Engineer: The target is an SRPBCC domain-containing protein from Bacteroidota, possibly a single domain of it: MKKSDPPISVSIITQAPKAFIWKALTDLDTMKAWYFSNIDQFKAEVGSKSSFLVENEGRQFTHTWEVIEVTQEASITYTWNYPEYPGFAEVSFNITVIDEHTNKVTVSLVVLEDYPQDIPEFKRESCIGGWEYFMGRLNSFLNAQTT

The starting design is a 68-residue minibinder: MTERERRREAARRFRERARERGLDPSKSPLAGFMLFVEQGVYIDNAGLSPDELADALLAEYLELRARQ

Backbone model:
Amino acid sequence: MKKSDPPISVSIITQAPKAFIWKALTDLDTMKAWYFSNIDQFKAEVGSKSSFLVENEGRQFTHTWEVIEVTQEASITYTWNYPEYPGFAEVSFNITVIDEHTNKVTVSLVVLEDYPQDIPEFKRESCIGGWEYFMGRLNSFLNAQTT
Amino acid sequence: MTERERRREAARRFRERARERGLDPSKSPLAGFMLFVEQGVYIDNAGLSPDELADALLAEYLELRARQ
Repeated sequence: MKKSDPPISVSIITQAPKAFIWKALTDLDTMKAWYFSNIDQFKAEVGSKSSFLVENEGRQFTHTWEVIEVTQEASITYTWNYPEYPGFAEVSFNITVIDEHTNKVTVSLVVLEDYPQDIPEFKRESCIGGWEYFMGRLNSFLNAQTT
Repeated sequence: MTERERRREAARRFRERARERGLDPSKSPLAGFMLFVEQGVYIDNAGLSPDELADALLAEYLELRARQ
């Protein structure tokens, strides 16, 4: 993943209300249901920091986040880096009203500093697939709560 | 088995199934998927065995790859 690459962007369409979508994006216990189950702490407040380890095939990835922008029931942005590697990104979730009964949720990842080109987990195709997986899980979670 | 142990075992069995199909979890694109999968697998599939979770993960991965 490089600064020169276009942003990664993945969207879902849901009939879930904005307040419920916002809870799924910002409430720690709810985030652990669809996103990462081992998030140590999270608050939708500028300056809030999170740190949690993921390992794969002998490689370590300490997810390090800092919330930098919050607009209630509309958007949240946090930084995304790993102390074990170079590379720095910002991840934003945005809720867009489509109509009275329909909302769009978009995740966007923007690379601000290049990631290592020789670490398989940081390949762009892998990251796109991973965000598609997470957004699919978010959509399933939101639909399970709207019977 | 603890929730953590169940997730680890499911991920291990998923890797085995993937390797049997010639997919390498240490290389792109599967390596990146493993970062997303290991942490999320348990929650939507509470009560599933490690084998059932591994089967579900493989099915989801293959479906995602078919769309790319």

Where do they meet?

Analyst: The binder's second helix lies across the target's helical stretch from S126 to R137 and a strand and loop around V54 to E57. All structures and binding effects here come from computation, not measurement. Each mutant is compared with the template, the best design so far.

Engineer: Is M34S+F36W+D44E harmful or helpful to the complex?

Analyst: Very harmful, by prediction, with no reliable pose left. Binder M34 packs on target N56, and binder F36 on G130, W131 and F134, while D44 has no steady contact. Serine gives up bulk and tryptophan may crowd the helix, but their effects cannot be separated.

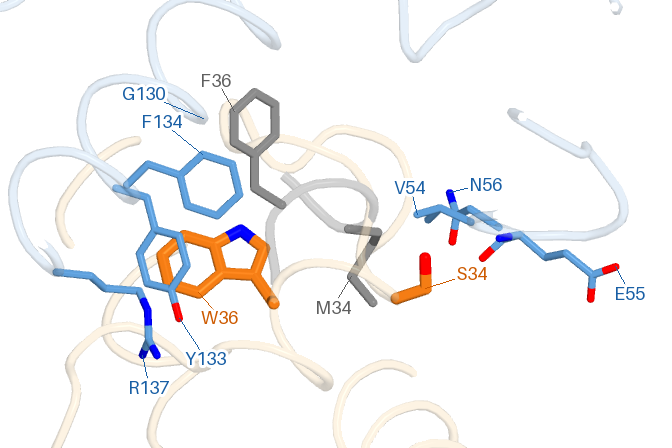
F36W and M34S overlaid on the template's pose near target N56, G130 and F134, with old side chains gray, new ones orange and target residues blue. Each close-up shows one of several predicted models, with close polar atoms joined by dashes; the text goes by what most predictions agree on, which may be fewer bonds.

Engineer: Does K27S+A31S+F33H weaken or strengthen binding?

Analyst: It greatly weakens predicted binding, and the pose becomes uncertain. Binder K27 only grazes the target, but A31 rests on target P120 and E121, and F33 on Y133. Making both packing residues more polar is a plausible cause.

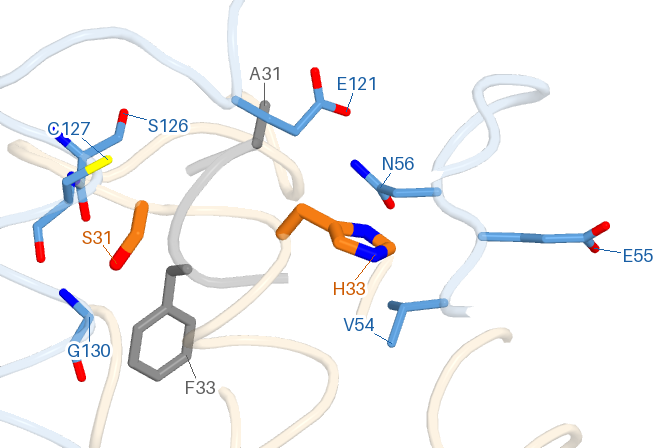
A31S and F33H overlaid on the template's pose near target E121, S126 and G130.

Engineer: Does S28M+F36L+V37W bind more tightly than the template?

Analyst: No, predicted binding is far weaker, without a credible pose. Methionine cannot keep binder S28's hydrogen bond to target S126, leucine lacks F36's flat ring, and tryptophan may be too large where V37 meets target Y133.

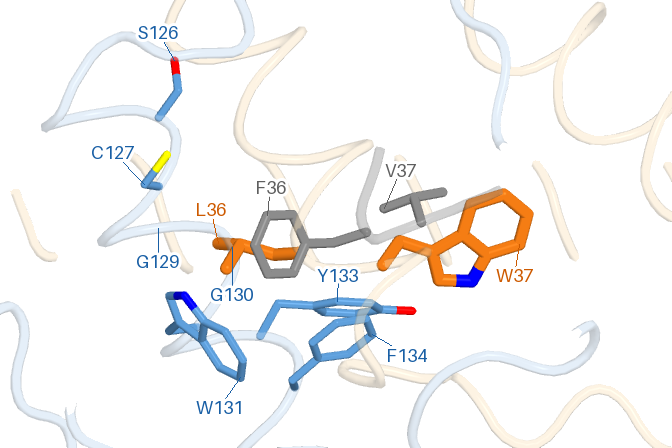
F36L and V37W overlaid on the template's pose near target G130, W131, Y133 and F134.

Engineer: Does K27S+E38Q make this a better binder?

Analyst: Yes, a far better one in the model, and it becomes the template. Binder E38 barely reaches target E55, whereas Q38 hydrogen-bonds to its backbone. An amide can donate that bond and probably relieves repulsion between the acids. S27 makes no steady contact, though it may contribute. The pose shifts: binder F33 gains target G129 and G130, and L35 gains N56, while binder R15 and R19 lose their salt bridges to E57.

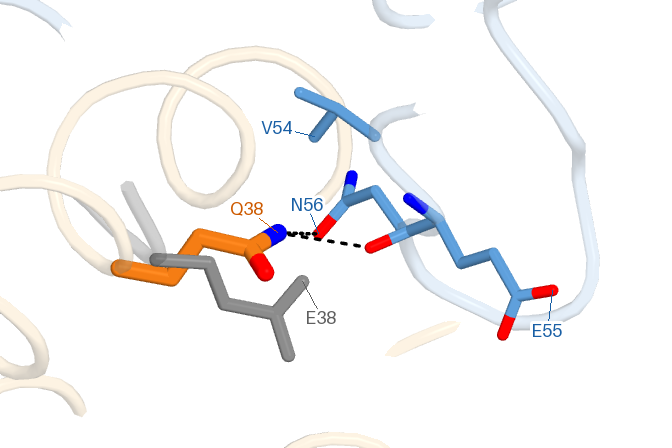
E38Q beside target V54, E55 and N56.

Engineer: Is R7Q+F36R helpful or harmful?

Analyst: Predicted to be very harmful, with no dependable pose. In the template, binder R7 hydrogen-bonds to target S37, and binder F36 packs on C127, G130 and F134. Burying a charge on that largely nonpolar patch is likely costly.

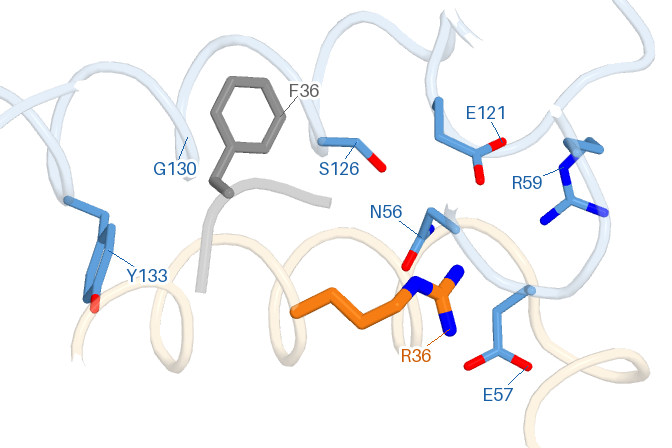
F36R overlaid on the template's pose, with target E121, S126, G130 and Y133.

Engineer: Does R8F+R15G+S26D strengthen or weaken binding?

Analyst: It weakens it in the prediction. Binder D26 gains a salt bridge to target R59, but F8 merely packs on target E55 where R8 forms a salt bridge, and G15 loses R15's contact with E57. Glycine may also loosen the first helix.

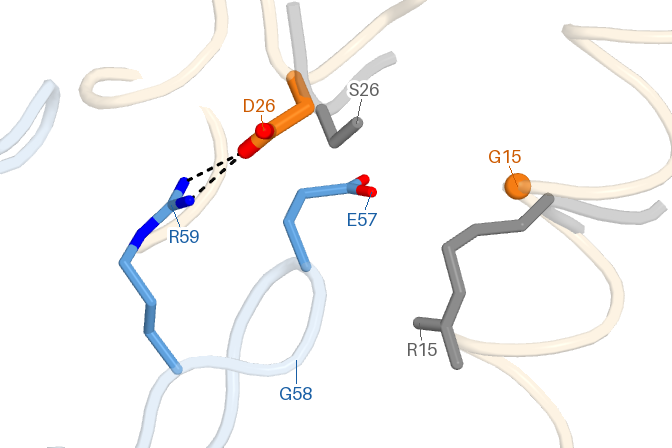
S26D and R15G near target E57, G58 and R59.

Engineer: Is G40D+I43M a tighter binder?

Analyst: No, it is modelled as far weaker and has no clear placement. Binder G40 sits just off target Y133 and R137, perhaps leaving little room for aspartate. Binder I43 packs on target A33, W34 and S37, where flexible methionine may fit less well.

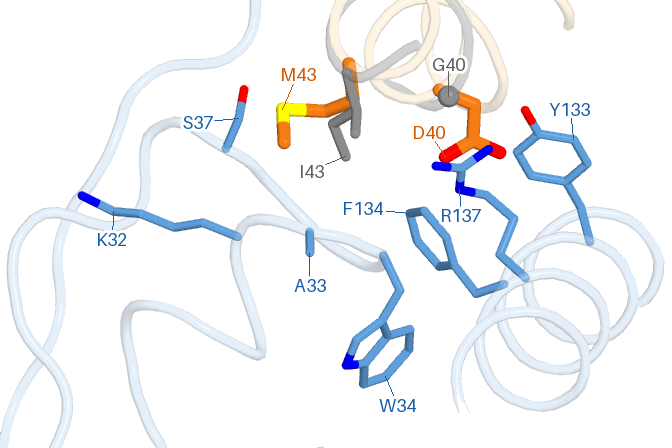
I43M and G40D overlaid on the template's pose near target A33, W34, Y133 and R137.

Engineer: Does R7N+F33T+L35R improve the binder?

Analyst: No, it is expected to be much worse, with the pose unresolved. Three contacts are disturbed: binder R7 with target S37, F33 with G129, G130 and Y133, and L35 with V54, N56 and E121. Trading two hydrophobic side chains for polar ones probably undermines the packing.

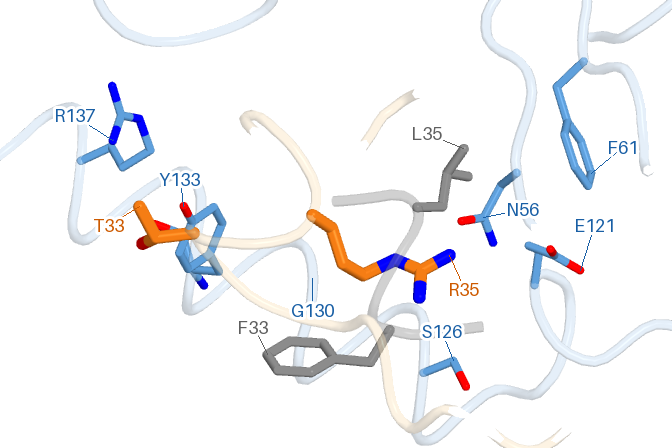
L35R and F33T overlaid on the template's pose near target N56, E121, G130 and Y133.

Engineer: Does R6I+P25I+F33M harm or help the complex?

Analyst: It helps in the prediction, and all three carry forward. Binder position 6 stays off the target, and 25 still just brushes E57. M33 packs on target S126 and G129, giving up G130 and Y133. Binder P29 gains contacts with E125 and S126, and L35 with F61. A flexible nonpolar chain may let its neighbours settle, though methionine's share is not isolated.

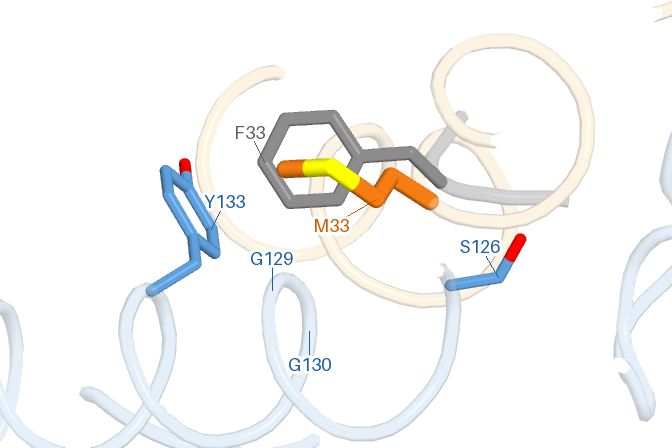
F33M near target S126, G129, G130 and Y133.

Engineer: Does R7S+S28Y+M33H weaken or strengthen binding?

Analyst: It weakens computed binding sharply. Binder Y28 packs on target K123 and E125, and both Y28 and H33 hydrogen-bond to E125, while S7 loses the bond to target S37. The new bonds may not repay that loss or the cost of shielding a polar histidine from water.

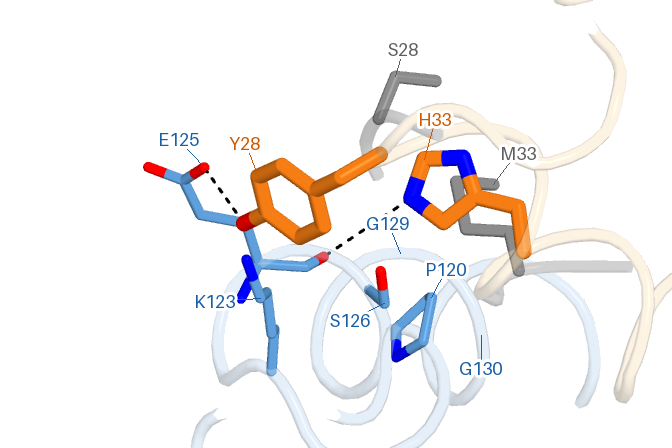
M33H and S28Y near target K123, E125, S126 and G129.

Engineer: Does I25N+F36I+Q38R bind more tightly?

Analyst: No, far less tightly by prediction, and no pose is trustworthy. Binder I25 has little contact to lose. Branched isoleucine may not cover target C127, G130, W131 and F134 as the ring does, and arginine may overshoot Q38's hydrogen bonds to target E55 and N56.

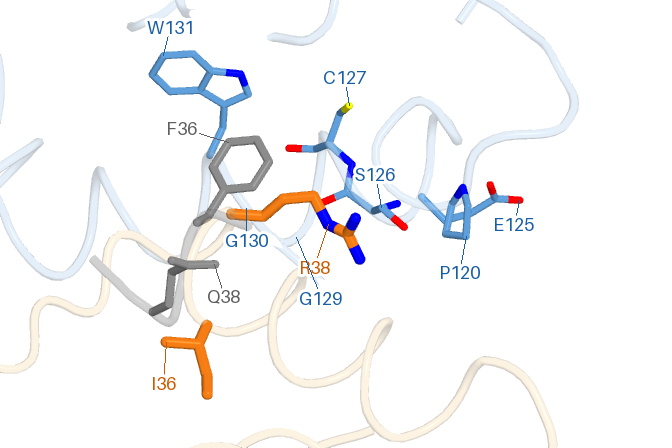
F36I and Q38R overlaid on the template's pose, with target C127, G130 and W131.

Engineer: Does L23H+E63R make a better binder?

Analyst: No, a far worse one in the model. Neither binder position holds a steady target contact before or after, yet binder P29, M33 and F36 lose packing on target E125, S126 and C127, respectively. The effect seems indirect, and the contacts do not reveal its cause.

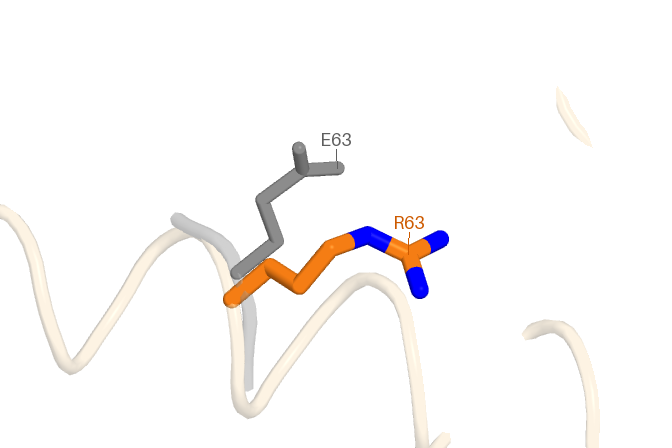
E63R, with no target residue close enough to draw.

Engineer: Is R4L+R8Q harmful or helpful?

Analyst: Neither; it is predicted to be roughly neutral, so the template stays. Both binder arginines lose salt bridges to target E55. L4 hardly reaches it, but Q8 packs and hydrogen-bonds there, which may compensate.

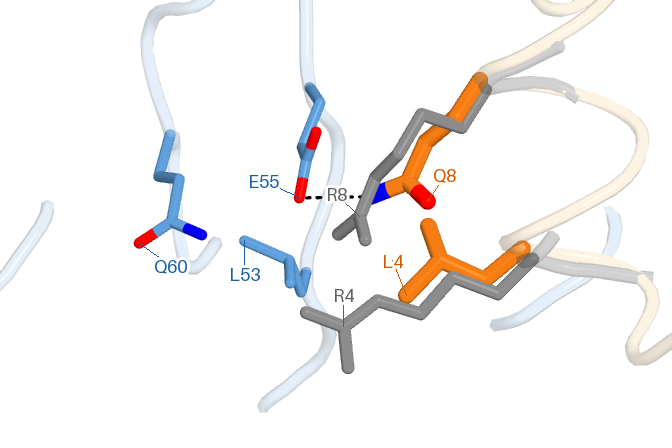
R4L and R8Q near target L53, E55 and Q60.

Engineer: Does R7N+F36Y+Q39H strengthen or weaken binding?

Analyst: It greatly weakens modelled binding, leaving no convincing pose. Binder R7's bond to target S37 is at stake, as is binder Q39's packing on the target's F36 and F134. At binder position 36, tyrosine keeps the ring, but its hydroxyl may have no room or partner.

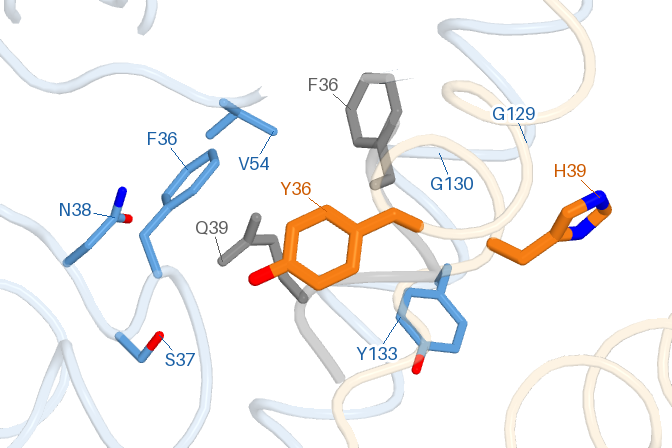
F36Y and Q39H overlaid on the template's pose near target F36, S37, G130 and Y133.

Engineer: Does R15K+L35M+F36N bind more tightly?

Analyst: No, the prediction is much weaker, again without a settled pose. Binder R15 only skims the target, and methionine keeps position 35 nonpolar against target V54 and F61. Small, polar N36 is the likeliest cause, since it cannot replace the ring's packing.

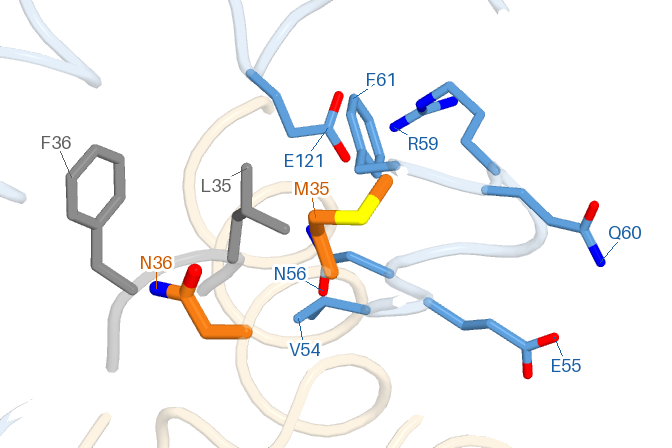
L35M and F36N overlaid on the template's pose, with target V54, N56, F61 and E121.

Engineer: Does A46P+L48K+E63R improve the binder?

Analyst: Yes, by prediction, and it becomes the template. Binder loop positions 46 and 48 stay off the target, and R63 lightly touches Y133. Binder S26 and E60 gain hydrogen bonds to target E57 and Y133, while P29 and M33 lose contact with S126. Proline may stiffen the loop, but the contacts give no clear explanation. E63R also appears in the unfavorable L23H mutant, so its own effect is unclear.

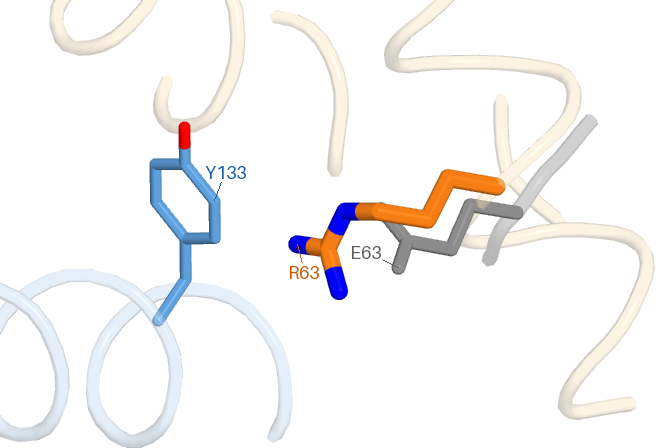
E63R beside target Y133.

Engineer: Is L35K+V37I helpful or harmful?

Analyst: Harmful, in the prediction. Binder I37 keeps V37's packing and backbone hydrogen bond with target Y133. K35 hydrogen-bonds to target H63 and Y82 but loses V54, and binder I25, S26 and A31 lose contacts with target E57 or N56. Burying a charge probably costs more than the new bonds return.

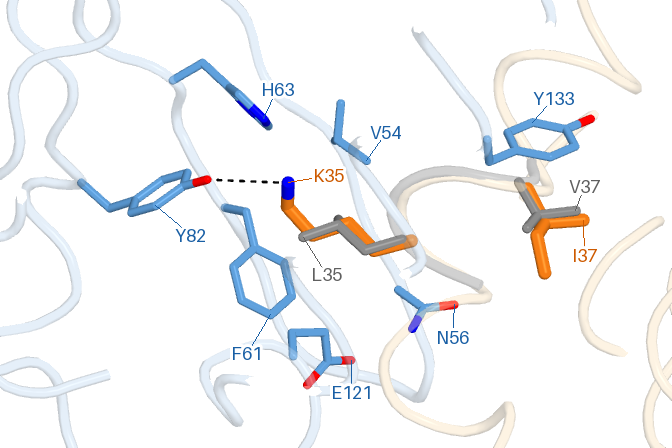
L35K and V37I near target V54, H63, Y82 and Y133.

Engineer: Which design is best overall?

Analyst: The one carrying R6I+P25I+K27S+F33M+E38Q+A46P+L48K+E63R, predicted to bind far better than the start, with a confident interface: MTEREIRREAARRFRERARERGLDISSSPLAGMMLFVQQGVYIDNPGKSPDELADALLAEYLRLRARQ

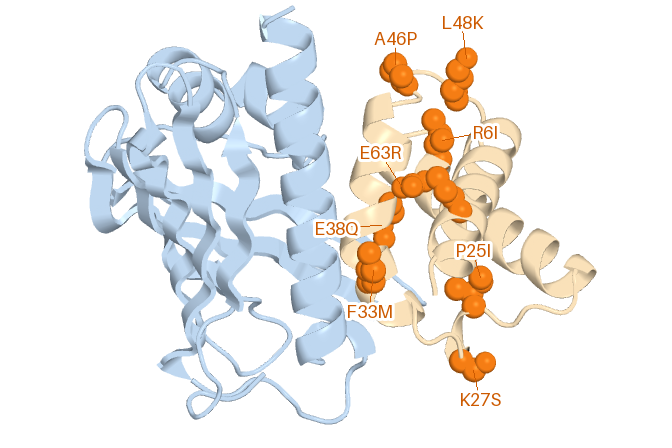
The final complex, with the target pale blue, the binder pale orange and side chains that differ from the start as orange spheres.

Engineer: What does this target want from a binder?

Analyst: The predictions favor a nonpolar core on the second helix: binder F36 against target C127, G130, W131 and F134, L35 against V54 and F61, M33 over G129, V37 on Y133, and I43 along target A33 to S37. Around it they favor neutral amides, with binder Q38 bonding to target E55 and N56, and Q39 to the backbone of S37. Binder R7 also bonds to target S37, and D44 pairs with R137, while the salt bridges from binder R4 and R8 look replaceable.

Every mutant that replaces binder F36 or R7, or puts a polar side chain at 33 or 35, fares worse, though always alongside other substitutions. The predictions therefore favor avoiding those changes, even when they offer extra hydrogen bonds.